# A nanobody against a fibronectin type III-like domain

The nanobody in this series covered a patch of β-strands and adjoining loops on a fibronectin type III-like domain-containing protein from Bacteroidota, a surface where hydrophobic side chains lie among polar and charged ones. Structures and outcomes alike were computed rather than measured, with each mutation's effect inferred from the predicted interface.

Target sequence: MKCICSKSGAIAQRVSNANPKGNQTIQSSVTLTNNGNYDGAEVVQPYIRDLVGSITRPVKELKGFKKIFLKKGESQKVTFDISPEDLKFYDNNLKYDWEAGEFVVMIGTDSENVTQTKINWTK

Starting nanobody: QWQLVESGGGLVQAGGSLRLSCTASGFAFKTKIMGWYRQTAGNEREWVAFILADGDPSYADSVKGRFTISRDNAKNTVYLQMNSLKPEDTAVYYCAATSNRIERPSWGQGTPVTVSS

Predicted starting complex, target first:
């Protein structure tokens, strides 16, 4: 089965609000097209990365990933909800919380085929 | 293994300019988020700027309007143009590369920048 997202130009990420506040929920979407020779299933995984501040903060795989089936040549829009819960990390005191700032939302099917969009989330 | 080589650091007077370069090998550069960090003695590394694969940059407040990050995917190179330098910008500058799977960025050796007044 061929990686559907290998046609990166077809994966323009769109976010509903790049500057959310507080406990708002935003949507991020991508359009995937099967440019391969076979029908197949694909796992579409969203990630969050906080690059501001500490370089040791891990990337966070989001639980809202989706498995989709695409016929050869078929396209589907895939939408993910993102909320402050998705931004939380354990701090030095083992509190599970989030910090205001810039985050990068990455959506893709493997490490080489991801979209990237900035969001700035304030409290 | 990812390899990053920084260059372009040096001694400059306050108000001057420097352009840092970072050339990458060993990974698919065009898909990575690239960044610059800096570190003074006794302190943790401080984020300066990052640039997304499509060229969309972000900057720390302390450098906005003075520094410009850019990338040349054909040359696997990221740049940091530093204008209107201040003594507070004195640090070792590190290039970094990261992706959706790597917990730790790949780092270069760093390039020292000294701004005298």
């Amino acid at each position: 089965m061929k990686c559907i997202c290998s046609k990166s130009g077809a994966i323009a990420q769109r976010v509903s609000n790049a500057n959310p506040k507080g406990n708002q929920t935003i949507q991020s979407s991508v359009t995937l097209t099967n440019n391969g020779n076979y029908d197949g299933a694909e796992v579409v995984q969203p990630y969050i990365r906080d690059l501001v501040g500490s370089i040791t903060r891990p990337v966070k795989e989001l639980k809202g990933f989706k498995k989709i089936f695409l016929k050869k040549g078929e396209s589907q829009k895939v939408t993910f909800d993102i909320s402050p819960e998705d931004l939380k990390f354990y701090d030095n005191n083992l509190k599970y919380d989030w910090e205001a700032g810039e985050f990068v939302v990455m959506i893709g099917t493997d490490s080489e085929n991801v979209t990237q969009t900035k969001i700035n989330w304030t409290k | 293994q990812w390899q990053l080589v920084e260059s372009g650091g040096g001694l400059v007077q306050a108000g001057g300019s420097l352009r840092l370069s970072c050339t990458a090998s060993g990974f698919a550069f065009k898909t990575k988020i690239m960044g610059w960090y800096r570190q003074t003695a006794g302190n943790e590394r401080e984020w300066v700027a990052f640039i997304l694969a499509d060229g969309d940059p972000s900057y720390a407040d302390s450098v906005k309007g003075r520094f410009t990050i850019s990338r040349d995917n054909a040359k696997n190179t990221v740049y940091l143009q530093m204008n209107s330098l201040k003594p507070e910008d004195t640090a070792v500058y590190y290039c970094a590369a990261t992706s959706n799977r790597i917990e730790r960025p790949s780092w270069g050796q760093g390039t020292p920048v000294t701004v005298s007044s």

Numbering is sequential along each chain and follows no antibody scheme. In the starting model, CDR1 and CDR2 lay across the target's Leu51, Val104, Gln116 and Lys118, CDR3 reached its Tyr47 and Arg49, and the framework rested against its Val52 and Ile55. Each step changed one binder residue in the best design so far, called the reference.

## CDR1 beside target Ser111 and Glu112

The first step was Lys32Thr, and its predicted consequence for complex formation was a gain. The lysine had only grazed target Ser111, Glu112 and Gln116, and threonine merely brushed Gln116. However, the binder's neighbouring Thr31 gained a hydrogen bond to the Ser111 backbone, so removing the long side chain may have let the loop settle. This variant became the reference.

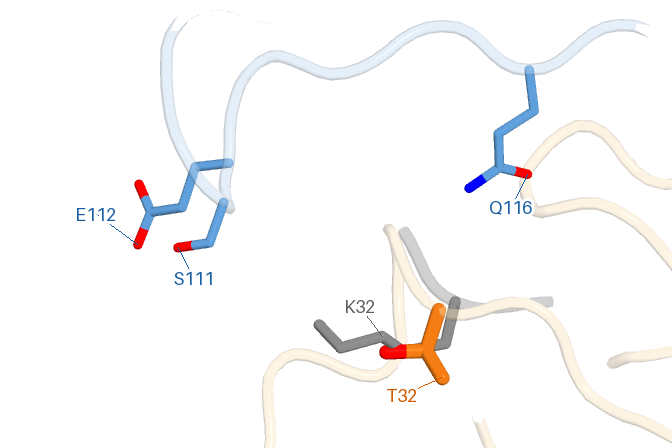
Lys32Thr near target Ser111, Glu112 and Gln116, with the old side chain gray, the new one orange and target residues blue. In every panel, a dashed line is a polar contact in that particular model; the text counts only contacts that most of the models share.

Next came Ala28Thr, which tended to leave predicted binding alone. Alanine had no persistent contact, and threonine only skimmed target Ser111 and Glu112, while binder Asp56 stopped packing against target Lys118. The position seemed peripheral, and alanine stayed.

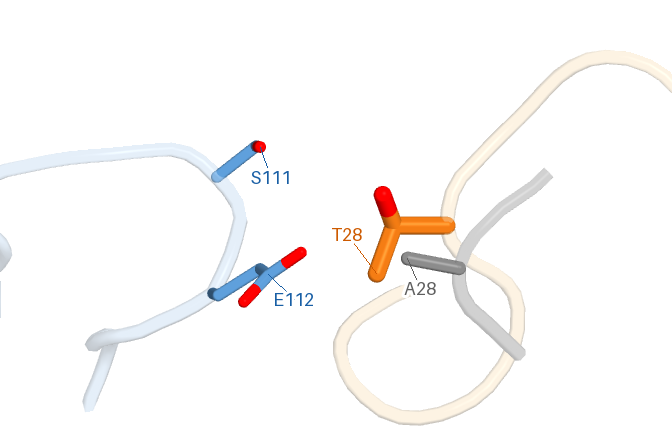
Ala28Thr with target Ser111 and Glu112.

## CDR2 and CDR1 over the target's strands

With Ala53Leu on the binder, computed affinity decreased relative to the reference. Ala53 in CDR2 had hydrogen-bonded through its backbone to target Gln116, and the variant could not be placed reliably. A bulkier side chain may have obstructed that close approach.

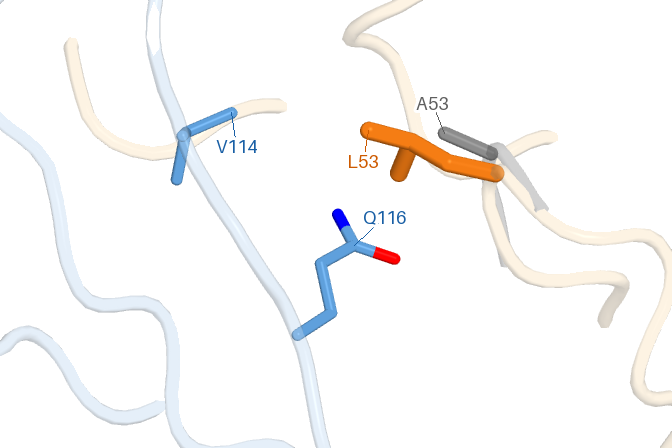
Ala53Leu with target Val114 and Gln116.

When Leu52Asn was made, predicted binding went down sharply. Leucine had packed against target Val104, Gln116 and Lys118, whereas asparagine gave no dependable arrangement of the complex. A short polar amide was probably a poor partner for the valine and for the aliphatic stems of the other two.

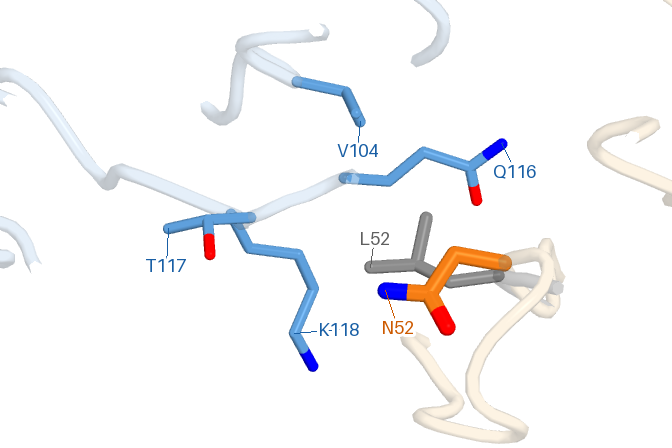
Leu52Asn laid onto the earlier design's pose, with target Val104, Gln116 and Lys118.

On introducing Ser58Met, we saw much looser modelled binding. This CDR2 serine had hydrogen-bonded to target Glu102 and Lys118; with methionine, the binder's placement became uncertain. Both the missing hydroxyl and the added bulk could have contributed.

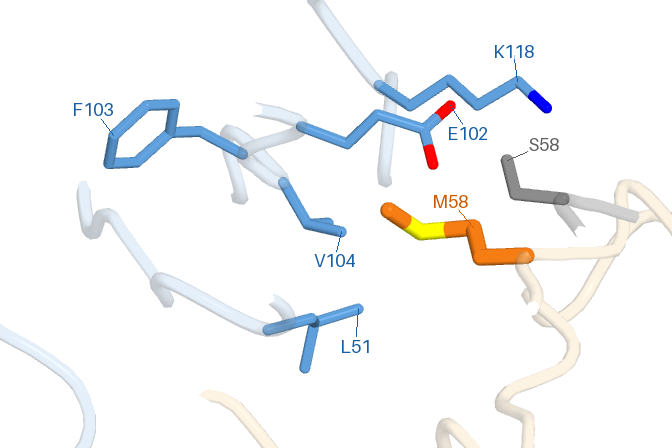
Ser58Met with target Glu102, Val104 and Lys118.

The Ile33His variant, built from the same reference, was predicted to be by far the weaker binder. From CDR1, isoleucine had nestled among target Leu51, Val104, Met106 and Gln116. Histidine yielded no trustworthy pose, suggesting that its polar ring suited this largely hydrophobic patch badly. None of these mutations over the strands was kept.

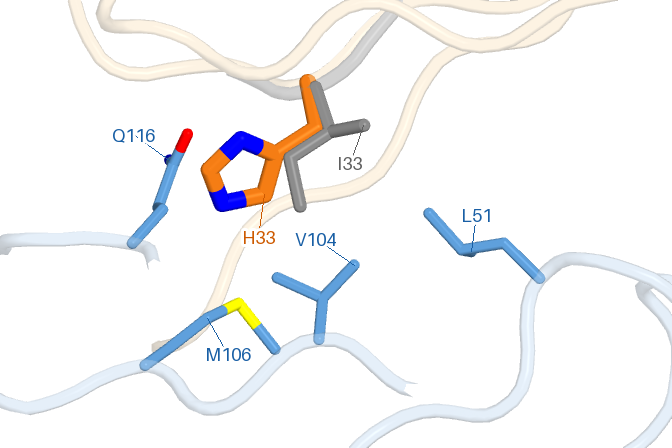
Ile33His laid onto the earlier design's pose, with target Leu51, Val104, Met106 and Gln116.

## CDR3 around target Tyr47 and Val59

Asn100Pro tended to leave computed binding where it was. Proline retained asparagine's contacts with target Tyr47 and Met106 and added Val114. That extra nonpolar contact brought no clear benefit, and the reference stood.

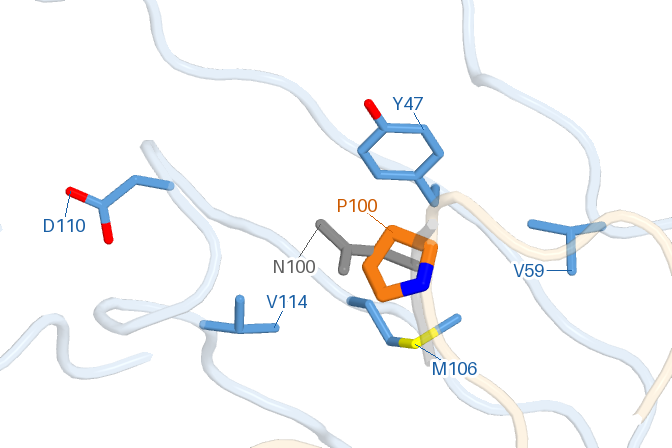
Asn100Pro with target Tyr47, Met106 and Val114.

For Glu103Pro, predicted affinity matched the reference. Packing against target Pro58 gave way to a main-chain hydrogen bond with Val59. Meanwhile, binder Ile33 and Asn100 lost touch with target Met106, and binder Tyr37 lost its hydrogen bond to the target's Leu51 backbone. Gains and losses may have cancelled, and the mutation was dropped.

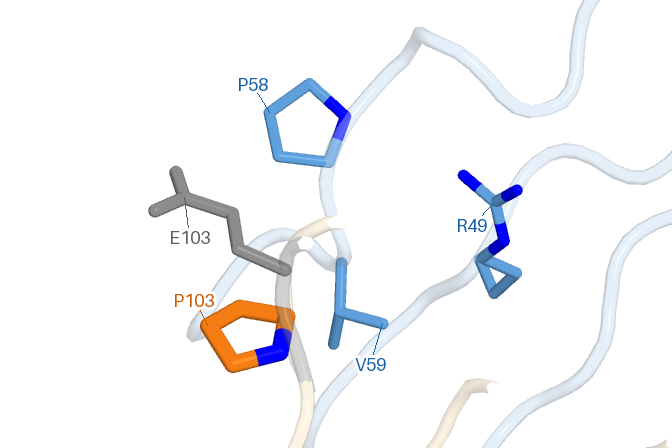
Glu103Pro with target Arg49, Pro58 and Val59.

When Asn100Phe was made, predicted binding went up. Phenylalanine gave up target Met106 but kept Tyr47 and spread over Gln45, Gly108, Thr109, Asp110 and Val114. Binder Arg101 now hydrogen-bonded to Gln45 and leaned on Tyr47, while target Arg49 exchanged its contacts with binder Thr98 for a hydrogen bond to the Ser99 backbone. The broad aromatic ring probably covered surface that neither asparagine nor proline could reach. This became the new reference.

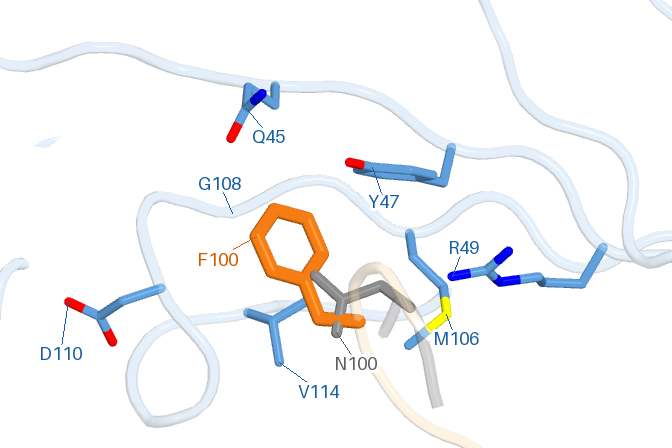
Asn100Phe with target Gln45, Tyr47, Gly108, Asp110 and Val114.

## CDR1 and CDR3 from target Gln116 to Arg49

On introducing Thr32Leu, we saw steady modelled binding. Leucine, like threonine, only brushed target Gln116, although binder Thr98 regained its hydrogen bond to target Arg49. Threonine was retained, but the tie suggested that the earlier gain here came mainly from losing lysine.

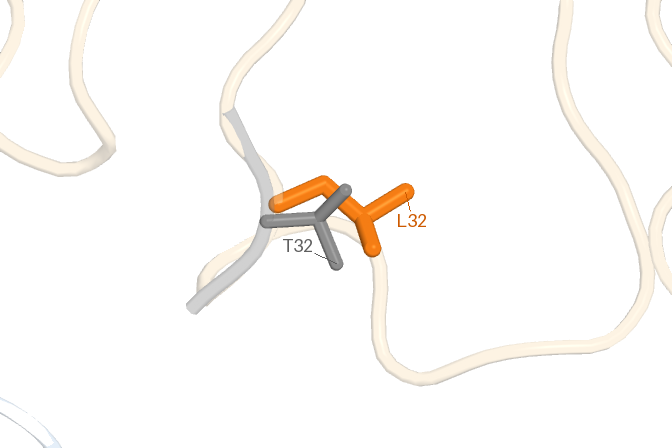
Thr32Leu, with no target residue near enough to be drawn.

The Ile102Ala variant was predicted to be a much stronger binder than the reference, and replaced it. Both residues hydrogen-bonded to target Arg49 through the backbone, so the differences lay elsewhere. Binder Phe50 gained packing against target Glu102, as did binder Thr98 against Arg49, and binder Arg101 bonded to the target's Thr109 backbone; binder Phe100 lost target Gln45. A smaller side chain may have let CDR3 seat better, though the contacts did not fully explain so large an effect.

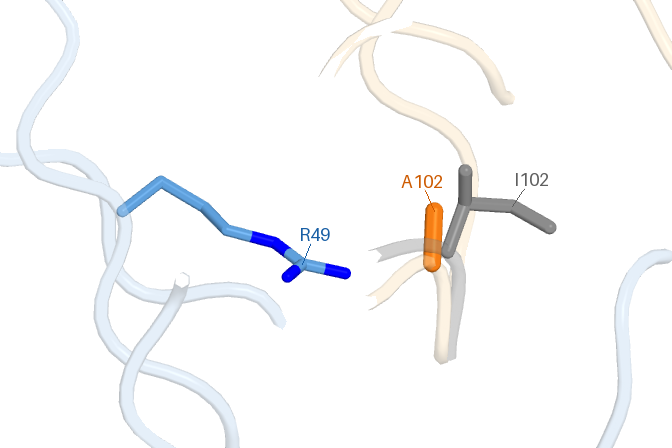
Ile102Ala with target Arg49.

For Ile33Thr, the computed consequence for complex formation was a loss. Threonine hydrogen-bonded to target Gln116 but surrendered isoleucine's packing there and against Leu51, Val104 and Met106. Added contacts from binder Leu52 and Phe100 did not compensate. As with histidine, the likely problem was poorer coverage of the hydrophobic patch, and isoleucine stayed.

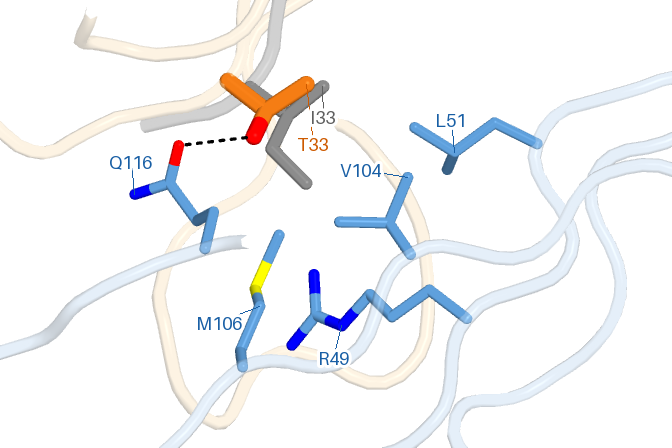
Ile33Thr with target Leu51, Val104, Met106 and Gln116.

Then came Thr98Tyr in CDR3, which tended to leave predicted binding unchanged. Tyrosine lay against target Arg49 and Leu51 as threonine had, and binder Phe100 picked up target Gln45, Met106 and Ile107. The ring was accommodated, but more contact did not mean a better design, and it was not kept.

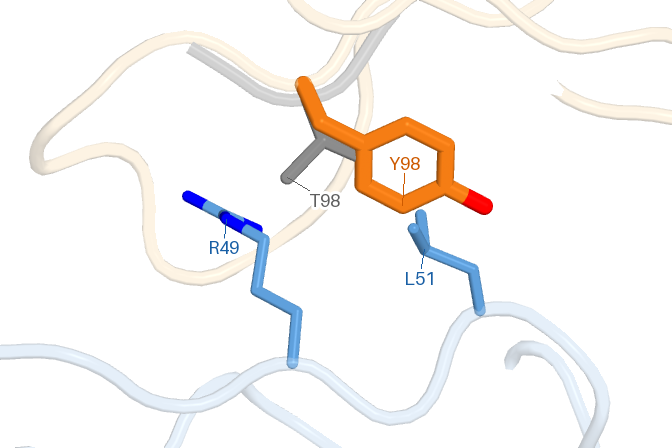
Thr98Tyr with target Arg49 and Leu51.

## CDR2 beside target Lys118

With Ser58Asp, computed affinity fell far below that of the reference. Serine's hydrogen bonds to target Glu102 and Lys118 gave way to a complex with no reliable geometry. Aspartate might have paired with the lysine, but repulsion from Glu102 plausibly prevailed. Taken with methionine, this pointed to a need for something small, polar and neutral.

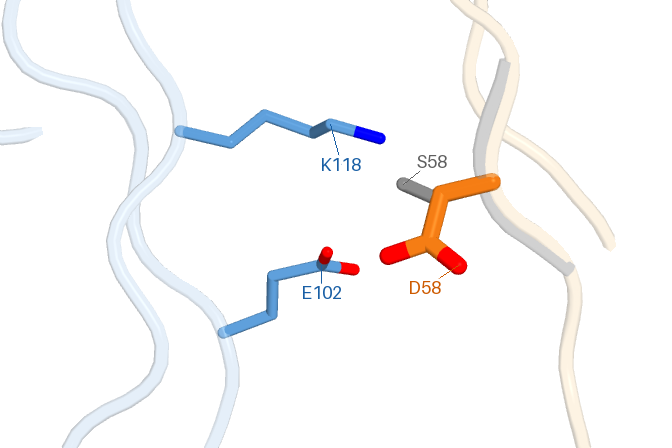
Ser58Asp laid onto the earlier design's pose, with target Glu102 and Lys118.

When Leu52Tyr was made, predicted binding dropped steeply. The nanobody adopted a different pose, in which tyrosine left target Val104, Gln116 and Lys118 for Ala41, Val43 and Lys67 and hydrogen-bonded to the Ile68 backbone. The original site apparently suited a medium aliphatic side chain better than either a small amide or a large ring.

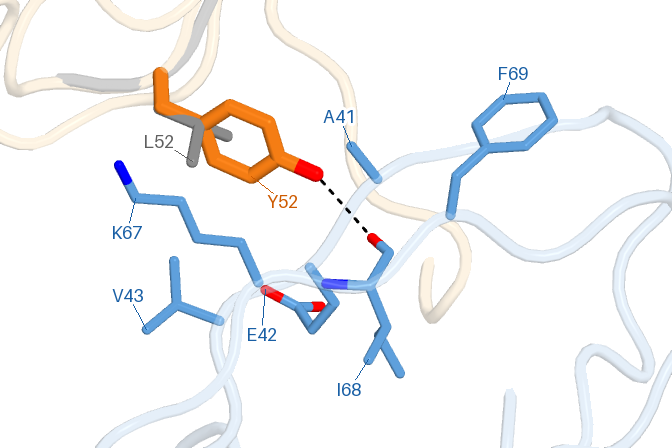
Leu52Tyr with the old binder laid onto the new pose, near target Ala41, Val43, Lys67 and Ile68.

On introducing Pro57Val, we saw about the same modelled binding. The backbone hydrogen bond to target Lys118 survived, as one might expect of a main-chain contact. Binder Leu52 and Ser58 lost their contacts with that lysine, and binder Phe50 lost target Glu102, without evident cost. None of these CDR2 mutations was carried forward.

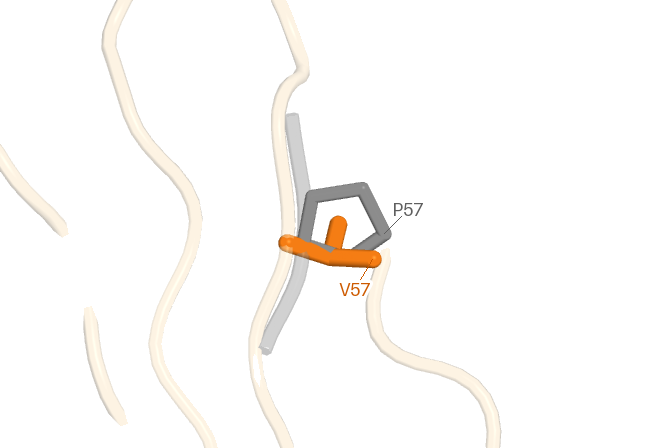
Pro57Val, with no target residue close enough to be shown.

## The whole interface

The best design combined Lys32Thr, Asn100Phe and Ile102Ala. It ranked far above the start, and its interface was predicted with moderate confidence.

Final nanobody: QWQLVESGGGLVQAGGSLRLSCTASGFAFKTTIMGWYRQTAGNEREWVAFILADGDPSYADSVKGRFTISRDNAKNTVYLQMNSLKPEDTAVYYCAATSFRAERPSWGQGTPVTVSS

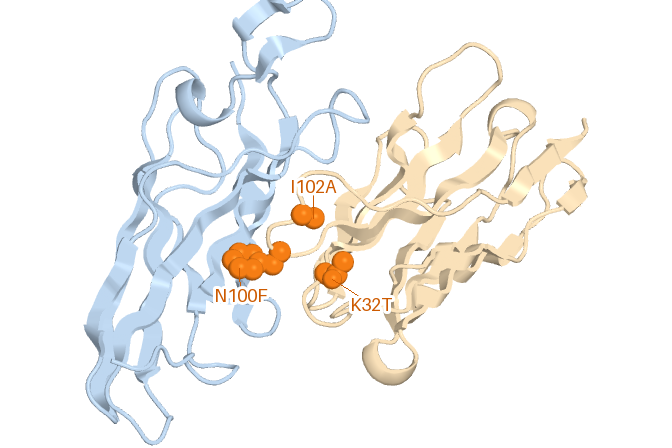
The final complex, with the target pale blue, the binder pale orange and the side chains that differ from the start as orange spheres.

The predictions favored aliphatic side chains at binder positions 33 and 52, isoleucine and leucine respectively, over the hydrophobic surface around target Val104. Beside them, they favored a small residue at binder position 53 and serine at 58, facing target Glu102 and Lys118. In CDR3 they preferred an aromatic ring at 100, against target Tyr47 and Val114, and alanine at 102, where the backbone held target Arg49. Binder positions 28, 57, 98 and 103 tolerated the substitutions tried. The choices to avoid were lysine at 32, polar residues at 33 or 52, extra bulk at 52, 53 or 102, and a long or acidic side chain at 58.